The target was a DUF4262 domain-containing protein from Bradyrhizobium, and the binder was a 63-residue minibinder.

Target sequence: MFTALDAPTERLDKHEQNFVEKIRNHGWFGTHVMPDSEGPGFIYTTGFWLKFGFPEVILFSMRQQTAQDTFWTIYRELEAGRRPPIGEPTDAVFQNVAAVFLPVSLRQYPNYLGWSRWFYGNDEFECLHLVYPDRDGHFPWAAEASAEARAAQPDLTDGNWQGLRKVS

Starting binder sequence: MKRLRLIYDAEDEVFIYEDVDRIGEIVEIVEKDHPKYKSLIKEFEEYDKNQPSGPSGKNIIVE

In silico complex, binder last:
Amino acid sequence: MFTALDAPTERLDKHEQNFVEKIRNHGWFGTHVMPDSEGPGFIYTTGFWLKFGFPEVILFSMRQQTAQDTFWTIYRELEAGRRPPIGEPTDAVFQNVAAVFLPVSLRQYPNYLGWSRWFYGNDEFECLHLVYPDRDGHFPWAAEASAEARAAQPDLTDGNWQGLRKVS
Amino acid sequence: MKRLRLIYDAEDEVFIYEDVDRIGEIVEIVEKDHPKYKSLIKEFEEYDKNQPSGPSGKNIIVE
Repeated sequence: MFTALDAPTERLDKHEQNFVEKIRNHGWFGTHVMPDSEGPGFIYTTGFWLKFGFPEVILFSMRQQTAQDTFWTIYRELEAGRRPPIGEPTDAVFQNVAAVFLPVSLRQYPNYLGWSRWFYGNDEFECLHLVYPDRDGHFPWAAEASAEARAAQPDLTDGNWQGLRKVS
Repeated sequence: MKRLRLIYDAEDEVFIYEDVDRIGEIVEIVEKDHPKYKSLIKEFEEYDKNQPSGPSGKNIIVE
């Protein structure tokens, strides 16, 4: 797989060089995007696809340190050959809450995944939204979820939280 | 007018304004010694501390 790691150093500016060096040294990097008028803040990975053939991961409205720790936990699970399930609750990521990995629609990639698109030079990599419940235990698709909780984690699926499975 | 996205890189201590419509197009870089850095880092820290560490009202515990 050809990526920005294969680009001659003279073709990269200083910040592009720093970005690829972090991925070369650690296997991945998390890009933290500040909130704006379009939506909440978020953090997403670059490097999981190259190293593991596993989708990149995006998290919304999470404290930076918690998100970094979460991505390292996923990284270590992938190194061990374990893959979290997609579309159903899993305890593989957080000890005290279940979360759900859902596919990010390709139509959302320009809105969220700029550095991953730059790194790979295409949109052929996959991405999952790691969705977590609100303070009352309600996922954003639940009827009980507040407007605030729903706004904190937008639906990045192909619509209506597509890919979600019923487990009970 | 360009649609800009603000990125924070804590490891390099830099804020990056990126053009949302032009992939990889950096519009402005605000390094630690730049006059704007103090206001941006204050904004980030206020934003970040107000994010829940977890959805249940407890800190998320990561393995």

Nothing here was tested at the bench: the structures are computed, and every effect on binding is a model's prediction.

The starting design served as the baseline for I7M/D9L, two substitutions in the binder's first strand. Predicted affinity for the target after I7M/D9L was reduced, and the baseline was kept. Binder Ile7 had packed on target Thr31, whereas Met7 packed on target Val33 and Trp115. Binder Asp9 had formed a salt bridge with target Lys22; Leu9 packed on target Phe29 and Thr31 instead. A likely reason is the lost charge pairing, since leucine cannot answer a lysine's positive charge, though the two substitutions were not separated.

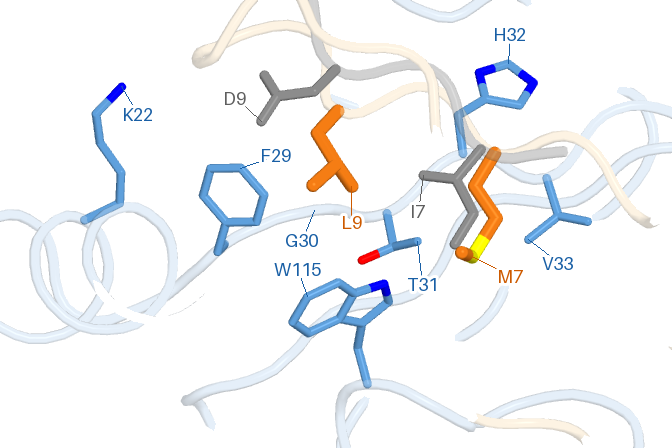
Close-up of I7M/D9L, with the old side chains in gray, the new ones in orange and target residues including Lys22, Thr31, Val33 and Trp115 in blue. Only one of the repeated predictions is pictured each time, with dashes for its possible hydrogen bonds; the text follows the consensus of the predictions, so the two can differ.

I60V/V62L changed two residues in the binder's C-terminal loop. By the model's reckoning, this variant was as good a binder as the baseline, which was retained. Binder Ile60 had made only slight contact with target Thr66, Phe94 and Asn96, and binder Val62 only slight contact with target Gln95. Neither replacement held a steady contact. Both substitutions exchanged one aliphatic side chain for another at positions that contributed little, which probably explains the small effect.

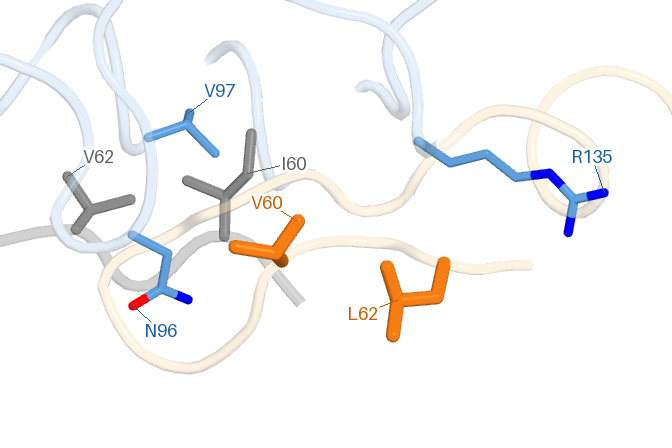
The old binder laid onto the new pose for I60V/V62L, with target Asn96, Val97 and Arg135 drawn.

F44Y/K49H altered two positions on the binder's helix. Scoring suggested unchanged binding to the target, and the baseline stood. Binder Phe44 had packed on target His32, Met34 and Gln64; Tyr44 kept the first two contacts. Binder Lys49 had hydrogen-bonded to target Arg63 through its backbone, and His49 showed no steady contact. Tyrosine retains an aromatic ring, which may be why the change at position 44 was tolerated.

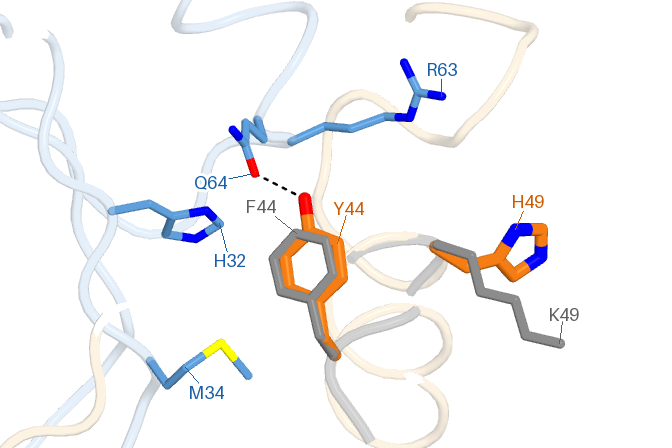
Close-up of F44Y/K49H, with target His32, Met34, Arg63 and Gln64 drawn.

D9V/D48M replaced an acidic residue in the first strand and another on the helix. The predicted affinity conferred by this pair trailed that of the baseline, which was not replaced. Val9 barely met target Lys22 and Phe29, where binder Asp9 had formed its salt bridge with Lys22. At position 48, the aspartate side chain had hydrogen-bonded to the backbone of target Gln64 while packing on target Arg63. Met48 packed on target His32, Arg63 and Gln64, but that hydrogen bond was gone. Losing two polar interactions probably outweighed the added packing, although the share of each substitution is unknown.

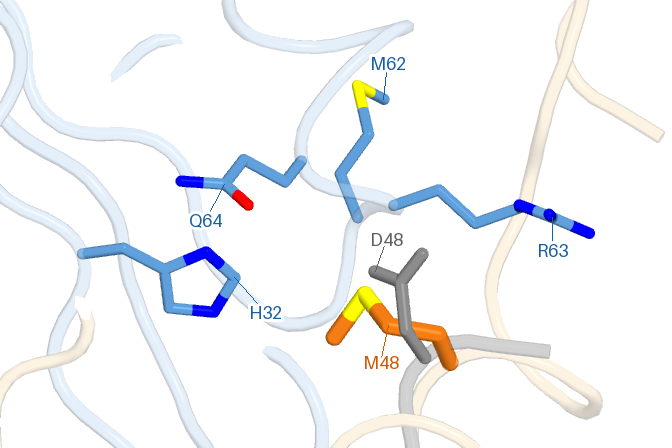
Close-up of D48M, with target His32, Met62, Arg63 and Gln64 drawn.

Y8N/D48F again combined a first-strand position with helix position 48. Predicted affinity for the target after Y8N/D48F was greatly reduced, so the baseline remained in place. Binder Tyr8 had paired with target His32 backbone to backbone, and binder Asp48 had made the contacts with Arg63 and Gln64 described above. The model could not place the new variant reliably, so its contacts cannot be compared. Phenylalanine cannot replace aspartate's side-chain hydrogen bond, which may have contributed, but the effect of Y8N was not isolated.

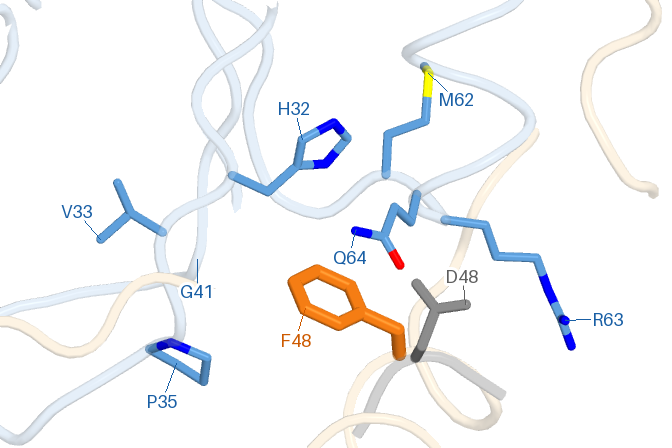
Close-up of D48F, with target residues including His32, Pro35, Arg63 and Gln64 drawn.

L6T/D48G placed a smaller polar residue in the first strand and removed the side chain at helix position 48. By the model's reckoning, this variant was a far weaker binder than the baseline, which was kept. Binder Leu6 had packed on target Met34 and also paired with it backbone to backbone. The modelled pose was again unreliable, leaving no dependable new contacts to describe. The loss of a hydrophobic side chain facing methionine and of the aspartate's polar contacts could both have mattered; the result does not divide the blame.

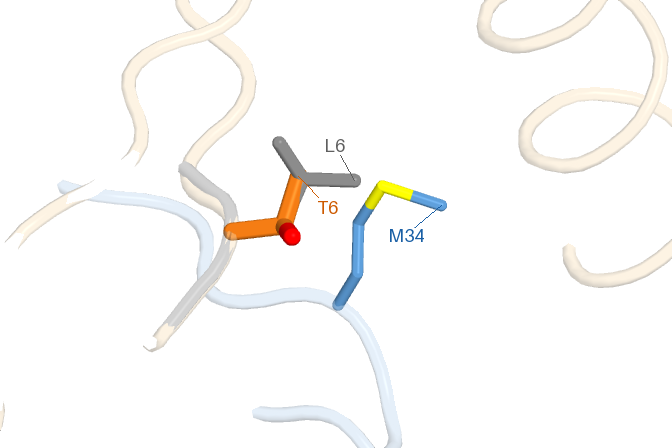
Close-up of L6T, with target Met34 drawn.

F44K/S56A put a charged residue at helix position 44 and a smaller one in the loop that follows the helix. Scoring suggested unchanged binding to the target, and the baseline was not updated. Lys44 still packed on target Met34 and formed a hydrogen bond with target Gln64, but it lost the packing on His32. Ala56 gained backbone pairing with target Pro133, where binder Ser56 had only brushed target Asn96. The lysine's long chain, with its charged end, may have offset the lost aromatic packing by offering both kinds of contact.

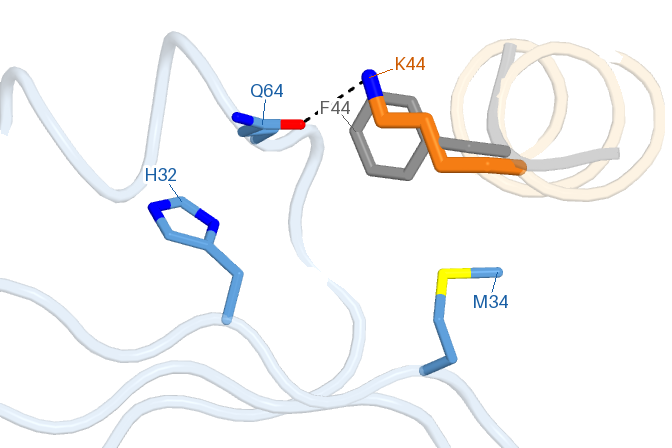
Close-up of F44K, with target His32, Met34 and Gln64 drawn.

I23P/S53G introduced a proline in one binder loop and a glycine in another. The predicted affinity conferred by I23P/S53G exceeded that of the baseline, and this variant became the new baseline. Binder Ile23 had packed on target Arg117 and Trp118; Pro23 packed on target Gly114. Position 53 made only light contacts before and after, but nearby binder Gly54 and Gly57 gained backbone hydrogen bonds to target Thr66 and Asp69. Glycine's flexibility may have helped the loop settle against the target, though the benefit cannot be assigned to either substitution alone.

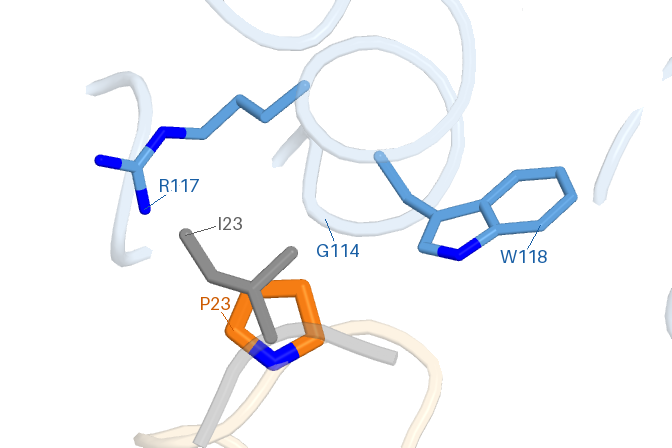
Close-up of I23P, with target Gly114, Arg117 and Trp118 drawn.

E43F/E63F exchanged two acidic residues, one on the helix and one at the C-terminus, for aromatic ones. Predicted affinity for the target after E43F/E63F was improved, and the pair was carried forward. Binder Glu43 had barely reached target Met34, whereas Phe43 packed on target Met34 and Pro35. Binder Glu63 had packed on target Arg135; Phe63 packed there and on target Tyr132, Pro133 and Asp134. The larger hydrophobic surfaces probably account for the gain, but the two contributions were not separated.

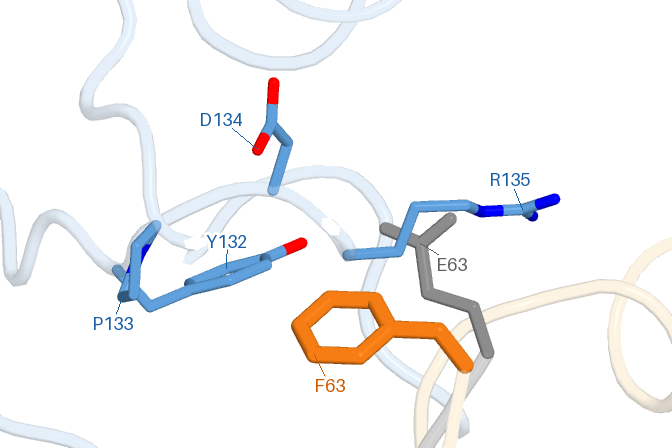
Close-up of E63F, with target Tyr132, Pro133, Asp134 and Arg135 drawn.

I29V/F44Y made a modest change in the third strand and another on the helix. By the model's reckoning, this variant was as good a binder as the baseline, which was retained. Binder Ile29 had barely touched target His15, and Val29 made no steady contact. Tyr44 kept the packing on target His32 and Met34 but not on Gln64. Both replacements resemble the original side chains, which fits the lack of a predicted effect.

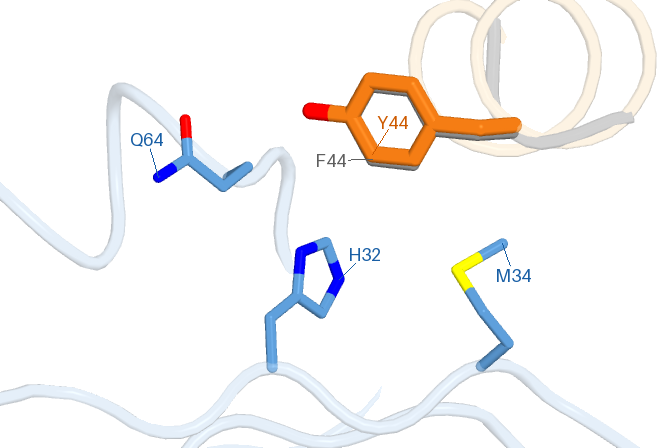
Close-up of F44Y, with target His32, Met34 and Gln64 drawn.

I16T/E18V altered two neighboring positions in the binder's second strand. Scoring suggested better binding to the target, and this variant became the baseline. Yet binder Ile16 had packed on target His15, which Thr16 barely touched, and binder Glu18 had hydrogen-bonded to target Trp115, which Val18 only grazed. Binder Arg5 gained a hydrogen bond to target Asn111. The direct contacts at the two altered positions weakened, so they do not explain the improvement.

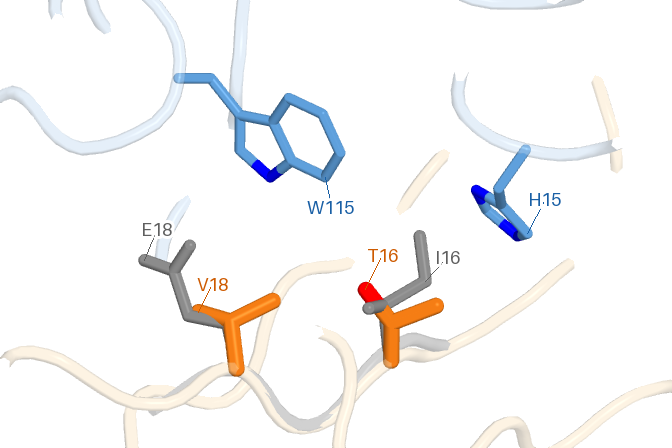
Close-up of I16T/E18V, with target His15 and Trp115 drawn.

P23M/G53D revisited both loop positions. The predicted affinity conferred by P23M/G53D trailed that of the baseline, which stayed in place. Binder Pro23 now packed on target Arg117 and Trp118; Met23 kept both contacts and added Gly114. Asp53 gained a salt bridge with target Arg63 and a hydrogen bond to target Thr66, where binder Gly53 had made only light contacts. However, binder Pro52 and Gly54 lost their backbone hydrogen bonds to Arg63 and Thr66. Disruption of this loop may have cancelled the local gains.

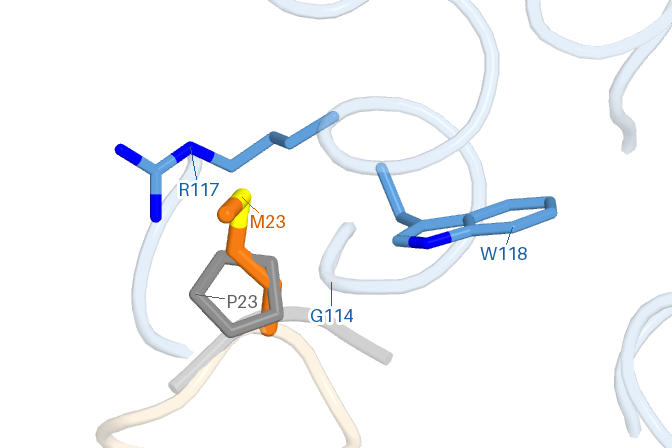
Close-up of P23M, with target Gly114, Arg117 and Trp118 drawn.

G24Q/G53Y replaced two loop glycines with larger residues. Predicted affinity for the target after G24Q/G53Y was reduced, and the baseline was kept. Gln24 packed on target Glu16, Trp115 and Trp118, all of which binder Gly24 had only lightly touched. Tyr53 gained no firm contact. Meanwhile, binder Pro23 left target Arg117 and Trp118 for Gly114, and binder Arg5 lost its salt bridge with target Asp36. Side-chain bulk in these loops may have displaced better contacts nearby.

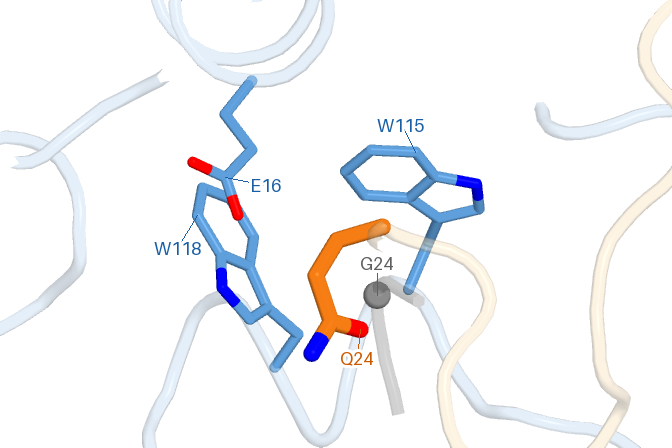
Close-up of G24Q, with target Glu16, Trp115 and Trp118 drawn.

G53S/N59D changed two positions in the long loop after the helix. By the model's reckoning, this variant was a weaker binder than the baseline, which was not replaced. Binder Asn59 had packed on and hydrogen-bonded to target Thr73, and had paired with target Gln95 backbone to backbone. Asp59 kept none of these, making a backbone hydrogen bond to target Asn96 instead. Ser53 touched only Arg63, and lightly. The lost contacts at position 59 offer a plausible reason, but G53S may also have contributed.

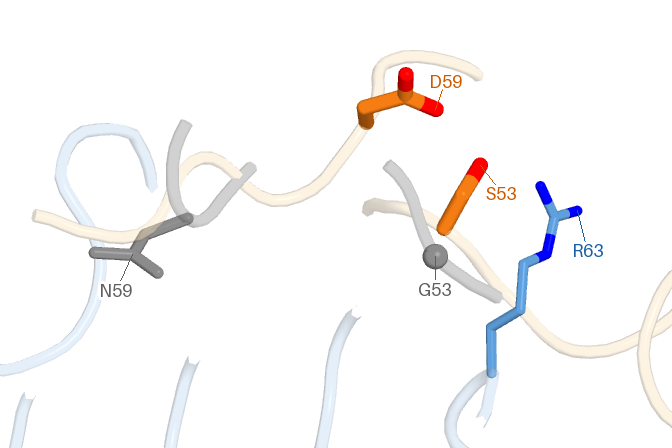
The old binder laid onto the new pose for G53S/N59D, with target Arg63 drawn.

I29V/F44Y was then repeated on the updated baseline. Scoring suggested unchanged binding to the target, and the baseline stood. This time Val29 packed on target His15, where binder Ile29 had made no steady contact. Tyr44 again held target His32 and Met34 without Gln64. The small change in side-chain character probably explains the tolerance in both backgrounds.

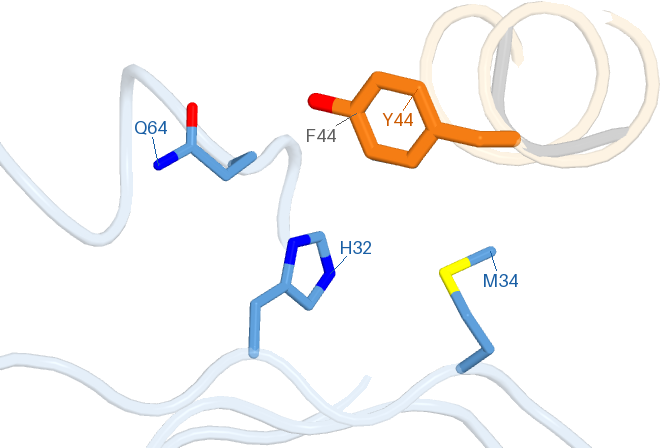
Close-up of F44Y in the updated baseline, with target His32, Met34 and Gln64 drawn.

D12A/G24E removed an acidic side chain from one binder loop and added one to another. The predicted affinity conferred by D12A/G24E trailed that of the baseline, which was retained. Binder Asp12 had formed a salt bridge with target Lys22 and a hydrogen bond to target Asn18; Ala12 made no steady contact. Glu24 packed on target Trp118, but binder Pro23 lost its packing on Arg117 and Trp118. Alanine cannot supply the missing charge or hydrogen bond, a probable but not isolated cause.

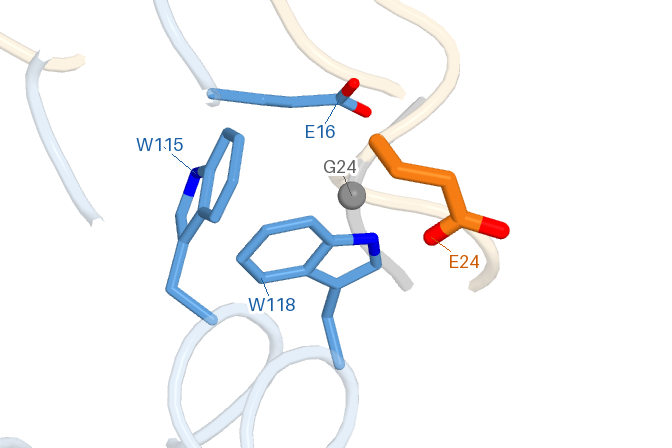
Close-up of G24E, with target Glu16, Trp115 and Trp118 drawn.

The best design overall was therefore the I16T/E18V variant, which also carried I23P/S53G and E43F/E63F. It was predicted to bind far better than the starting design.

Final binder sequence: MKRLRLIYDAEDEVFTYVDVDRPGEIVEIVEKDHPKYKSLIKFFEEYDKNQPGGPSGKNIIVF

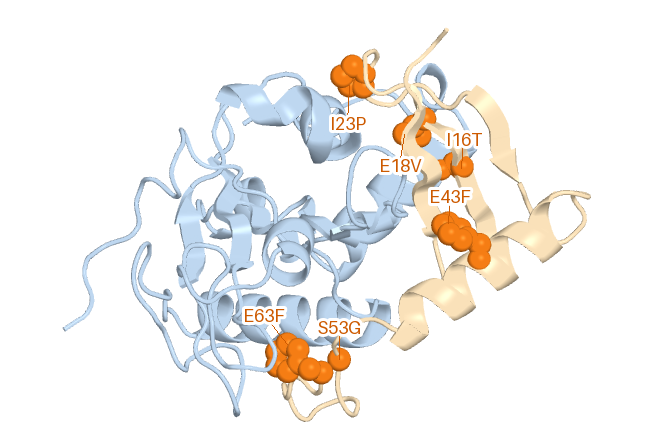
The whole final complex, with the target in pale blue, the binder in pale orange and the side chains that differ from the start shown as orange spheres.

Taken together, the predictions favor a binder that matches the target's mixed surface. Near target Lys22, they favor acidic side chains at binder positions 9 and 12; every variant that removed one scored worse, though always alongside another substitution. Asp48 also appears worth keeping for its contacts with target Arg63 and Gln64, with the same caveat. Leu6 suits target Met34, and phenylalanine at positions 43 and 63 suits the surfaces around Met34 and Pro35 and around Tyr132 to Arg135. Position 44 is more permissive, accepting phenylalanine, tyrosine or lysine.

In the loops, the predictions favor proline at position 23, glycine at 24 and 53, and asparagine at 59. Larger or charged replacements at the glycines are best avoided, even when they add contacts of their own, because neighboring contacts were lost in those variants. Positions 29, 60 and 62 tolerated conservative aliphatic changes. Threonine at 16 and valine at 18 were favored as a pair, for reasons the contacts leave open.